A serine at the start of a helix, set between an aspartate and a leucine, is the landmark of this site on AcpXL, an acyl carrier protein from Alphaproteobacteria. In acyl carrier proteins, this serine bears the phosphopantetheine arm that holds a growing fatty acid. The binder is a 66-residue minibinder that meets the site with two helices. Every structure and outcome here is computed, and none is measured.

The target sequence: MTNTFDKVADIIAETSEIERDTITPESHTIDDLGIDSLDFLDIVFAIDKEFGIKIPLEKWTQEVNDGKATTEEYFVMKNLCAKIDELVAAKAR

The starting binder sequence: PLPSEGFAERRKAIIEEGFDVIAKLKAIEAAGEEEAADGEVVAELERRLESLGERFDPYWDVLKNQ

In silico complex, binder last:
């Protein structure tokens, strides 16, 4: 099975003009990678499709807006991938 | 910051419409349809997507300002 990080990084590079080699587990998908809002929506759509999940982006964003979470908890690559793995596992059950 | 009440619902509606537009654009590209009706349909879908991006930007700014 291809690593979740590799799949997500490939999606990001394919959807935006970001070079694949600049994406690391510590990259902040929003602040570091320079993804615009439409590219981000396209990326989330592609992730949902690739993994057969539904990222609850509206809930994650609400927690950030409410001050209950930071963007790093959801949108740094290693953390995003961990959340994706969690969602995949929950759906497989 | 935007008001917490109704934030998720408003954002969810924008996200869902955005996914619908993206799916339709990707389907048109995959079909390779180039007839005259395609140009007007594609242009309208692109205008909707741009409008959705503008409506999404306040929520996006929440993410960028953390």
């Amino acid at each position: 099975m291809t690593n979740t990080f590799d799949k997500v990084a490939d999606i990001i590079a394919e959807t935006s003009e970001i070079e694949r080699d600049t994406i690391t587990p510590e990259s902040h998908t929003i602040d570091d990678l320079g993804i615009d809002s439409l590219d981000f929506l396209d990326i989330v759509f592609a992730i949902d499709k690739e993994f057969g999940i539904k990222i609850p982006l509206e809930k994650w964003t609400q927690e950030v807006n409410d001050g209950k979470a930071t963007t790093e908890e959801y949108f740094v690559m290693k953390n995003l991938c961990a959340k994706i793995d969690e969602l995949v596992a929950a759906k497989a059950r | 910051p935007l008001p917490s009440e109704g934030f998720a619902e408003r954002r969810k509606a924008i996200i869902e419409e955005g996914f619908d537009v993206i799916a339709k654009l990707k389907a048109i590209e995959a079909a390779g349809e180039e007839e005259a009706a395609d140009g007007e349909v594609v242009a309208e879908l692109e205008r909707r997507l741009e409008s959705l991006g503008e409506r999404f930007d306040p929520y996006w700014d929440v993410l960028k300002n953390q």

The serine is target S37. Binder helix 2 lies across it and reaches a nonpolar patch around target I30, V64 and F75, while helix 1 runs over target L41, F45, E58 and T61. Each candidate makes one change to the parent, meaning the best design so far, and is compared with it. Changes always refer to binder residues.

After L49F, the binder is predicted to show about the same affinity as the parent. In helix 2, L49 rests against target L38, and phenylalanine does likewise. Elsewhere, binder R11 picks up contact with target Q62, while binder E16 comes close to the like-charged target E58. The larger ring finds no new partner, and leucine stays.

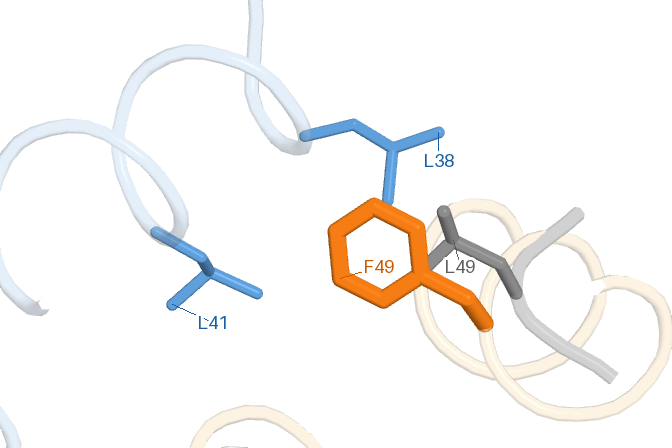
L49F beside target L38 and L41, with the old side chain in gray, the new one in orange and target residues in blue. Throughout, dashed lines are the polar contacts of just the one model drawn; some don't hold up in repeat predictions, and the text doesn't count them.

Swapping in I15L is expected to weaken binding. From helix 1, I15 fits against target L41, L57 and E58; the leucine version cannot be placed reliably. The two side chains are equal in size but branch at different carbons, so shape probably matters here as well as hydrophobicity.

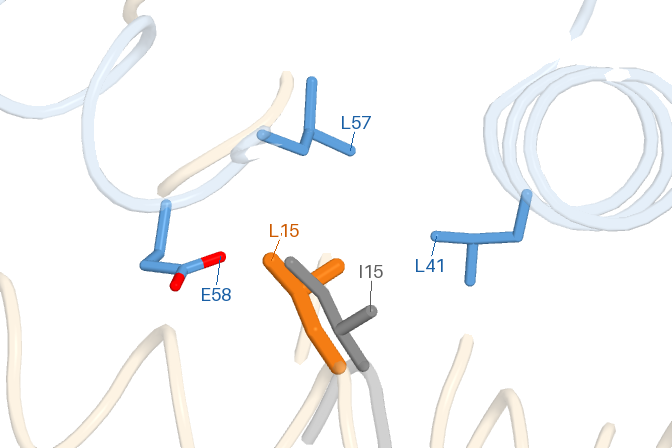
I15L with target L41, L57 and E58.

The modelled effect of I22V is reduced engagement of the target. I22, further along helix 1, touches target L41, D42 and F45. There is no dependable structure for the candidate, but valine is one carbon shorter and may fail to span these neighbors. The parent keeps its isoleucine.

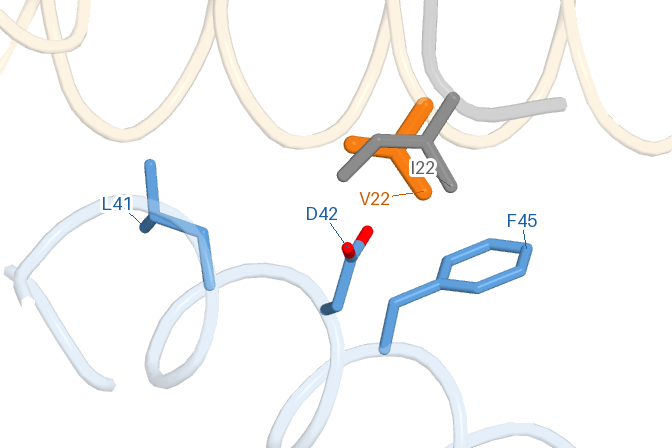
I22V with target L41, D42 and F45.

After A8I, computed affinity is roughly level with the parent's. A8 in helix 1 only grazes target E58 and Q62, and how the isoleucine version sits is uncertain. Extra nonpolar bulk seems to offer little beside these polar side chains, and the change is not kept.

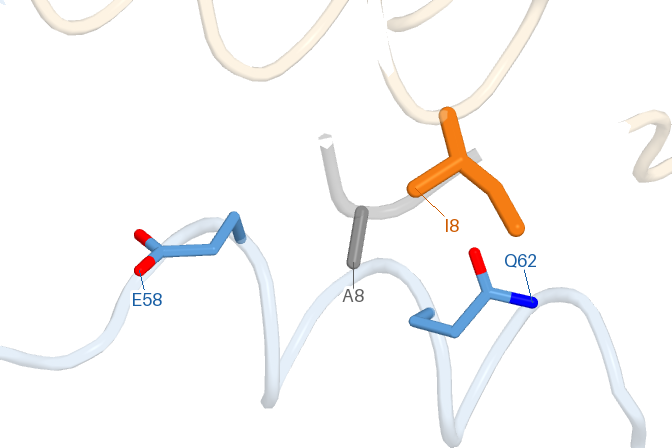
A8I near target E58 and Q62.

Swapping in L63N leaves a weaker predicted binder. Near the end of helix 2, L63 nestles among target I30, T61, V64, T71 and F75. The candidate's binding geometry is unresolved. Asparagine is close to leucine in size, but its amide would likely give up water in this largely nonpolar pocket without finding good hydrogen bonds in return.

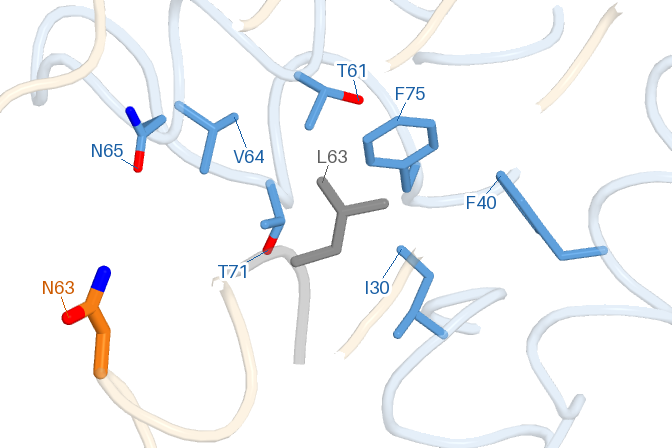
L63N laid onto the parent's pose, among target residues including I30, T61, V64 and F75.

With G53A, predicted target engagement is comparable to the parent's. G53 in helix 2 lies just within reach of target S37 and L38, and the added methyl group settles against L38. Binder R11 also meets target Q62, and binder E16 approaches the negative charge of target E58. These small differences bring no net advantage, so glycine stays.

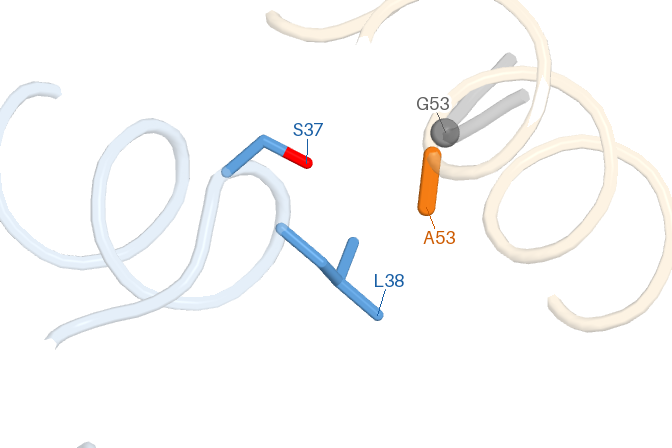
G53A with target S37 and L38.

After G53Y, the binder is predicted to lose affinity. Glycine leaves a little space beside target S37 and L38, and no trustworthy arrangement emerges with tyrosine in its place. Taken with the alanine result, this suggests room for a methyl group but too little for an aromatic ring.

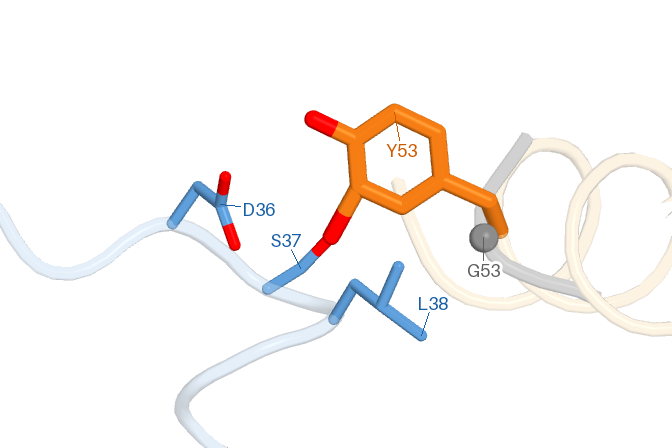
G53Y with target D36, S37 and L38.

Swapping in W60G lowers the computed affinity. Binder W60, in helix 2, spreads its rings over target I30, I35, D36, S37 and F40. The candidate cannot be positioned with confidence, but glycine has no side chain to cover that surface, and its flexibility may also loosen the helix.

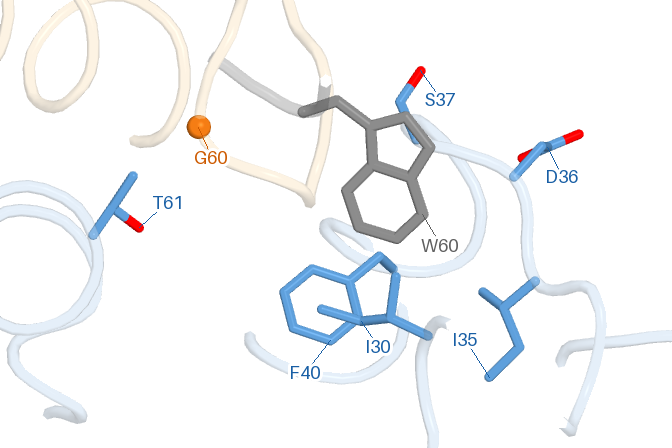
W60G laid onto the parent's pose, with target residues including I30, I35, S37 and F40.

L63W is expected to reduce engagement of the target. The parent's leucine sits in the pocket lined by target I30, V64 and F75, whereas the tryptophan version has no well-defined placement and may be too bulky. Together with L63N, this points to a pocket that selects for both moderate size and nonpolar character.

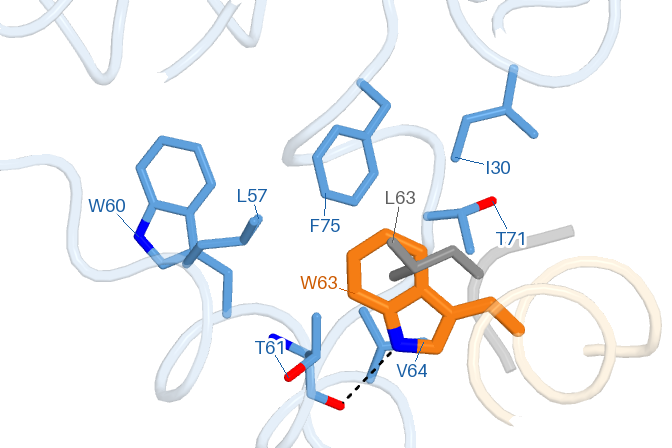
L63W among the target's I30, L57, W60, T61, V64, T71 and F75.

After L2I, predicted affinity is essentially unchanged. L2 lies in the binder's opening loop and makes a backbone hydrogen bond to target N65, which isoleucine preserves. A contact made through the main chain plausibly depends little on which of two similar side chains is attached. Leucine is retained.

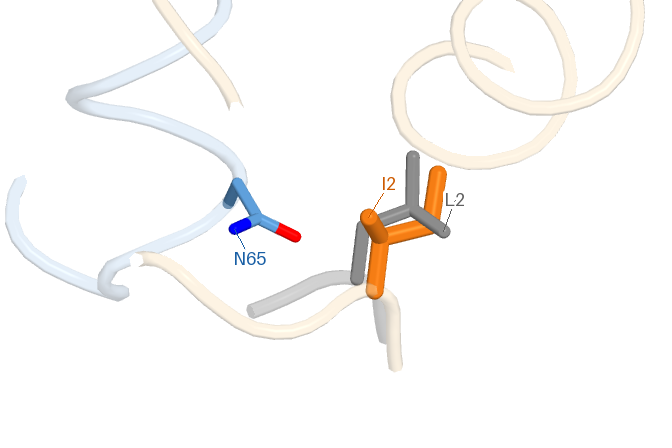
L2I beside target N65.

Swapping in D57N gives a binder predicted to be about as good as the parent. Aspartate and asparagine at this helix 2 position both hydrogen-bond to target S37, which suggests that the bond does not need a charge. Elsewhere, binder R11 gains contact with target Q62 and binder Q66 loses contact with target T71. Aspartate stays.

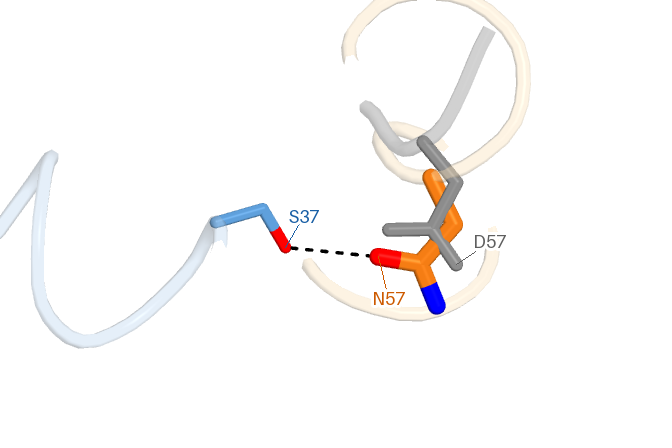
D57N beside target S37.

The computed effect of F56V is weaker engagement. F56 extends from helix 2 to lie against target S37 and L41. The valine version yields no reliable geometry, but its short side chain probably cannot fill the space the ring occupies, and its branching is less suited to a helix.

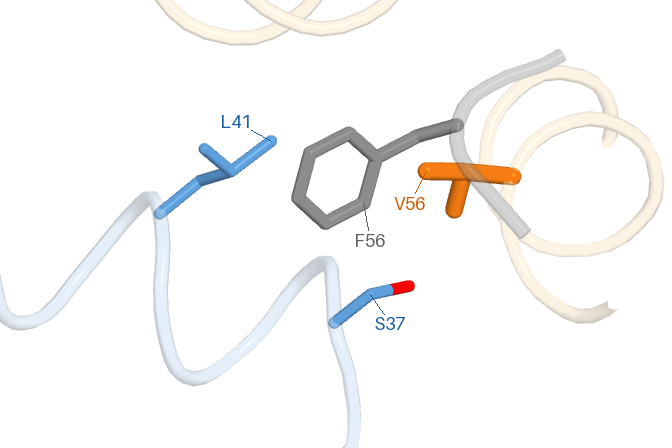
F56V with target S37 and L41.

After W60Y, the binder shows a predicted gain in affinity. Tyrosine keeps tryptophan's contacts with target I30, I35, D36, S37 and F40 and adds a hydrogen bond to the backbone of I35. Binder R11 gains contact with target Q62, while binder Q66 lets go of target V64 and T71. The likely benefit is that the ring still covers the surface, as glycine cannot, while the hydroxyl satisfies a polar backbone group. This candidate becomes the parent.

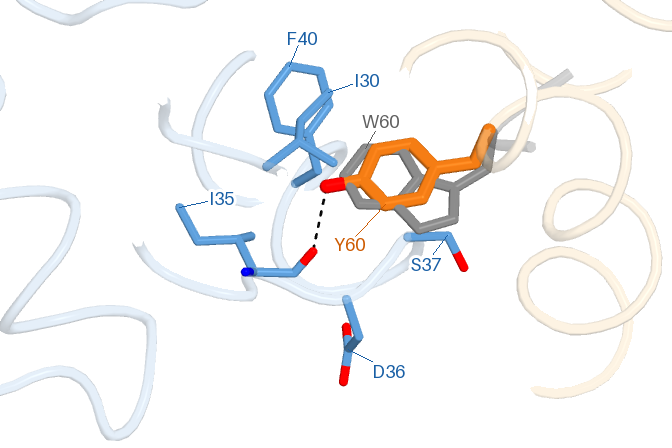
W60Y with target I30, I35, D36, S37 and F40.

Swapping in F19M leaves modelled binding on a par with the new parent. In helix 1, F19 contacts target L41, V44 and F45. Methionine keeps V44 and F45 but misses L41, and binder Y60 no longer packs against target I35. A flexible nonpolar chain appears to be an adequate substitute, but phenylalanine stays.

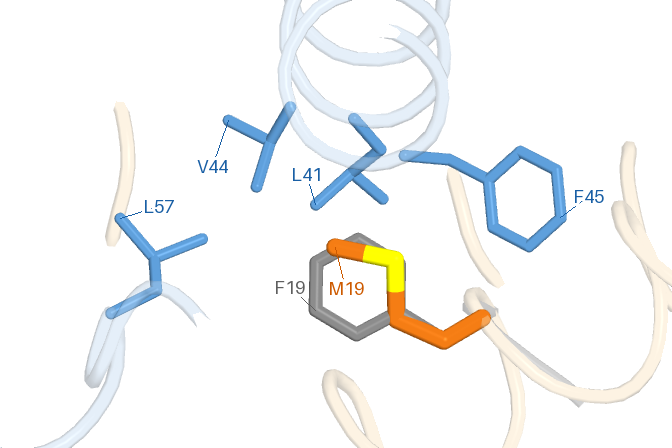
F19M with target L41, V44, F45 and L57.

With F56Q, predicted engagement falls sharply. The ring that covers target S37 and L41 gives way to a polar amide, and the candidate's placement is uncertain. Valine and glutamine both fall short of their respective parents, which suggests that this position needs a side chain that is both large and nonpolar.

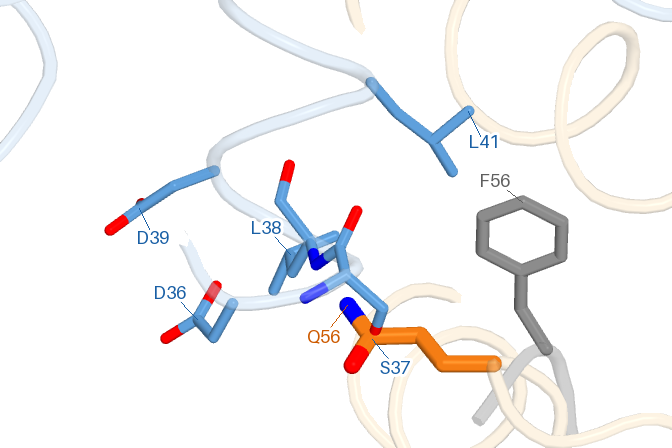
F56Q laid onto the parent's pose, with target D36, S37, L38, D39 and L41.

After A23L, computed affinity drops below the parent's. Alanine in helix 1 already touches target F45, and leucine touches the same residue and nothing more. The contacts do not explain the loss, though crowding is one possibility.

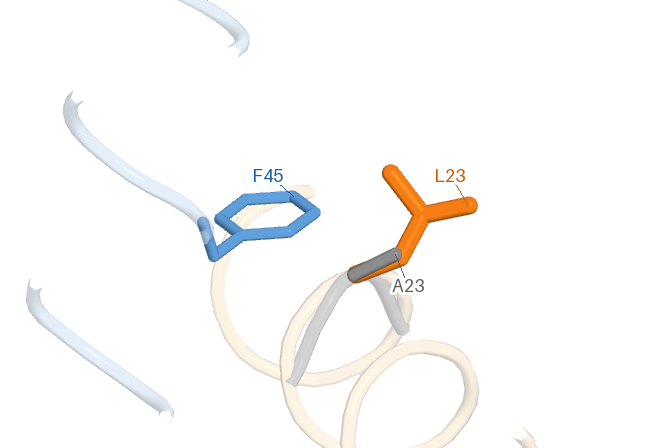
A23L beside target F45.

Swapping in R11L makes a far stronger predicted binder. In the parent, this helix 1 arginine hydrogen-bonds to target T61 and lies against T61 and Q62. Leucine gives up the bond and packs against target E58 and T61. Some contacts seen in the starting design return: binder L2 and S4 hydrogen-bond to target N65 and D66 respectively, and binder F7 meets target T61. Binder F19, however, loses touch with target L41.

Arginine might seem the natural choice against an acidic target, but here it forms no salt bridge. A compact leucine may cover the carbon atoms of these polar residues at a lower cost in desolvation and lost flexibility. R11L joins W60Y in the parent.

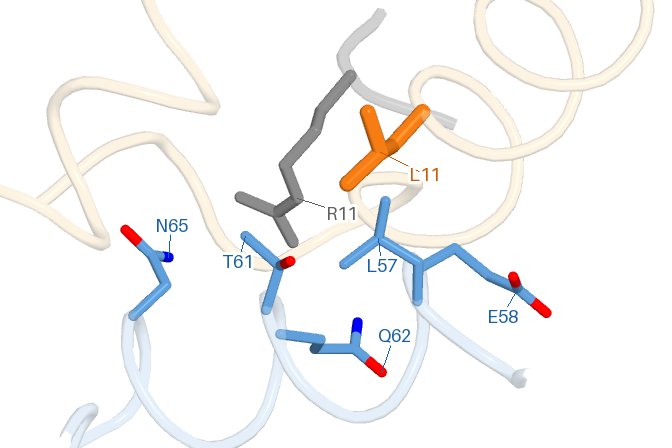
R11L with target L57, E58, T61, Q62 and N65.

The modelled effect of L52V is improved engagement. L52 in helix 2 has no consistent contact with the target, and valine only brushes target L41, while binder F19 regains its contact with that residue. So light a touch hardly explains the gain, which may come indirectly from how the binder's helices settle together. L52V is carried forward.

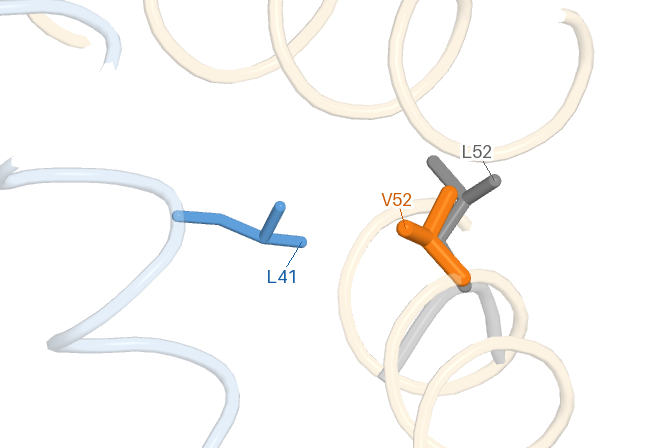
L52V near target L41.

After A8R, the binder is expected to roughly match the parent in affinity. In this parent, A8 rests against target E58, and arginine extends the contact to target K59 and Q62. Any attraction to E58 may be offset by the positive charge of K59. As with isoleucine, a larger side chain brings no clear benefit, and alanine stays.

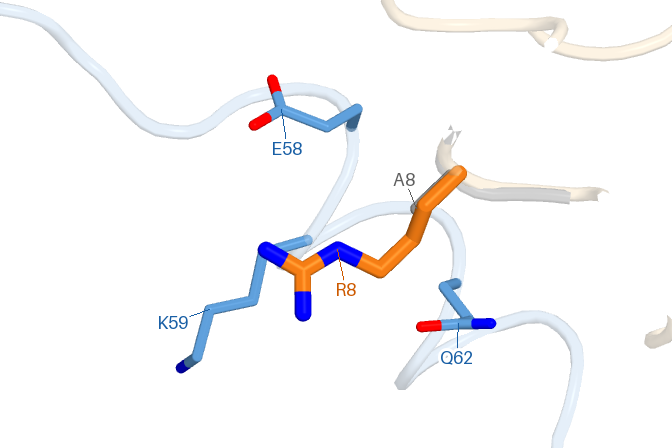
A8R with target E58, K59 and Q62.

The best design of the series carries R11L, L52V and W60Y. It ranks far above the starting design in predicted binding, and its interface is modelled with confidence.

The final binder sequence: PLPSEGFAERLKAIIEEGFDVIAKLKAIEAAGEEEAADGEVVAELERRLESVGERFDPYYDVLKNQ

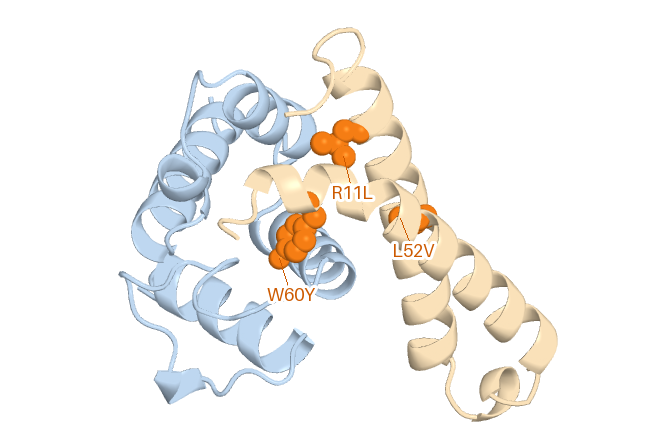
The final complex, with the target in pale blue, the binder in pale orange and the side chains changed by R11L, L52V and W60Y as orange spheres.

Against this target, the predictions favor a closely fitted nonpolar face on both helices. On helix 1, that means leucine rather than arginine at position 11 against target E58 and T61, isoleucine at 15 by target L57, and isoleucine at 22 by target L41 and F45. Position 19 accepts phenylalanine or methionine. On helix 2, they favor phenylalanine at 56 over target S37 and L41, tyrosine at 60 with its hydrogen bond to the backbone of target I35, and leucine at 63 in the pocket formed by target I30, V64 and F75. Valine is preferred to leucine at 52, on the fringe of the interface.

Polar contacts border this face in the model. Binder position 57 reaches target S37 with either aspartate or asparagine, and binder K26, which no candidate varies, forms a salt bridge with target D42. The substitutions tried at binder positions 2, 8 and 49 make little difference. The predictions argue against shrinking 22, removing the rings at 56 or 60, shifting the branch at 15, placing a polar or oversized residue at 63, and putting bulky side chains at 23 or 53, where small ones appear to fit best.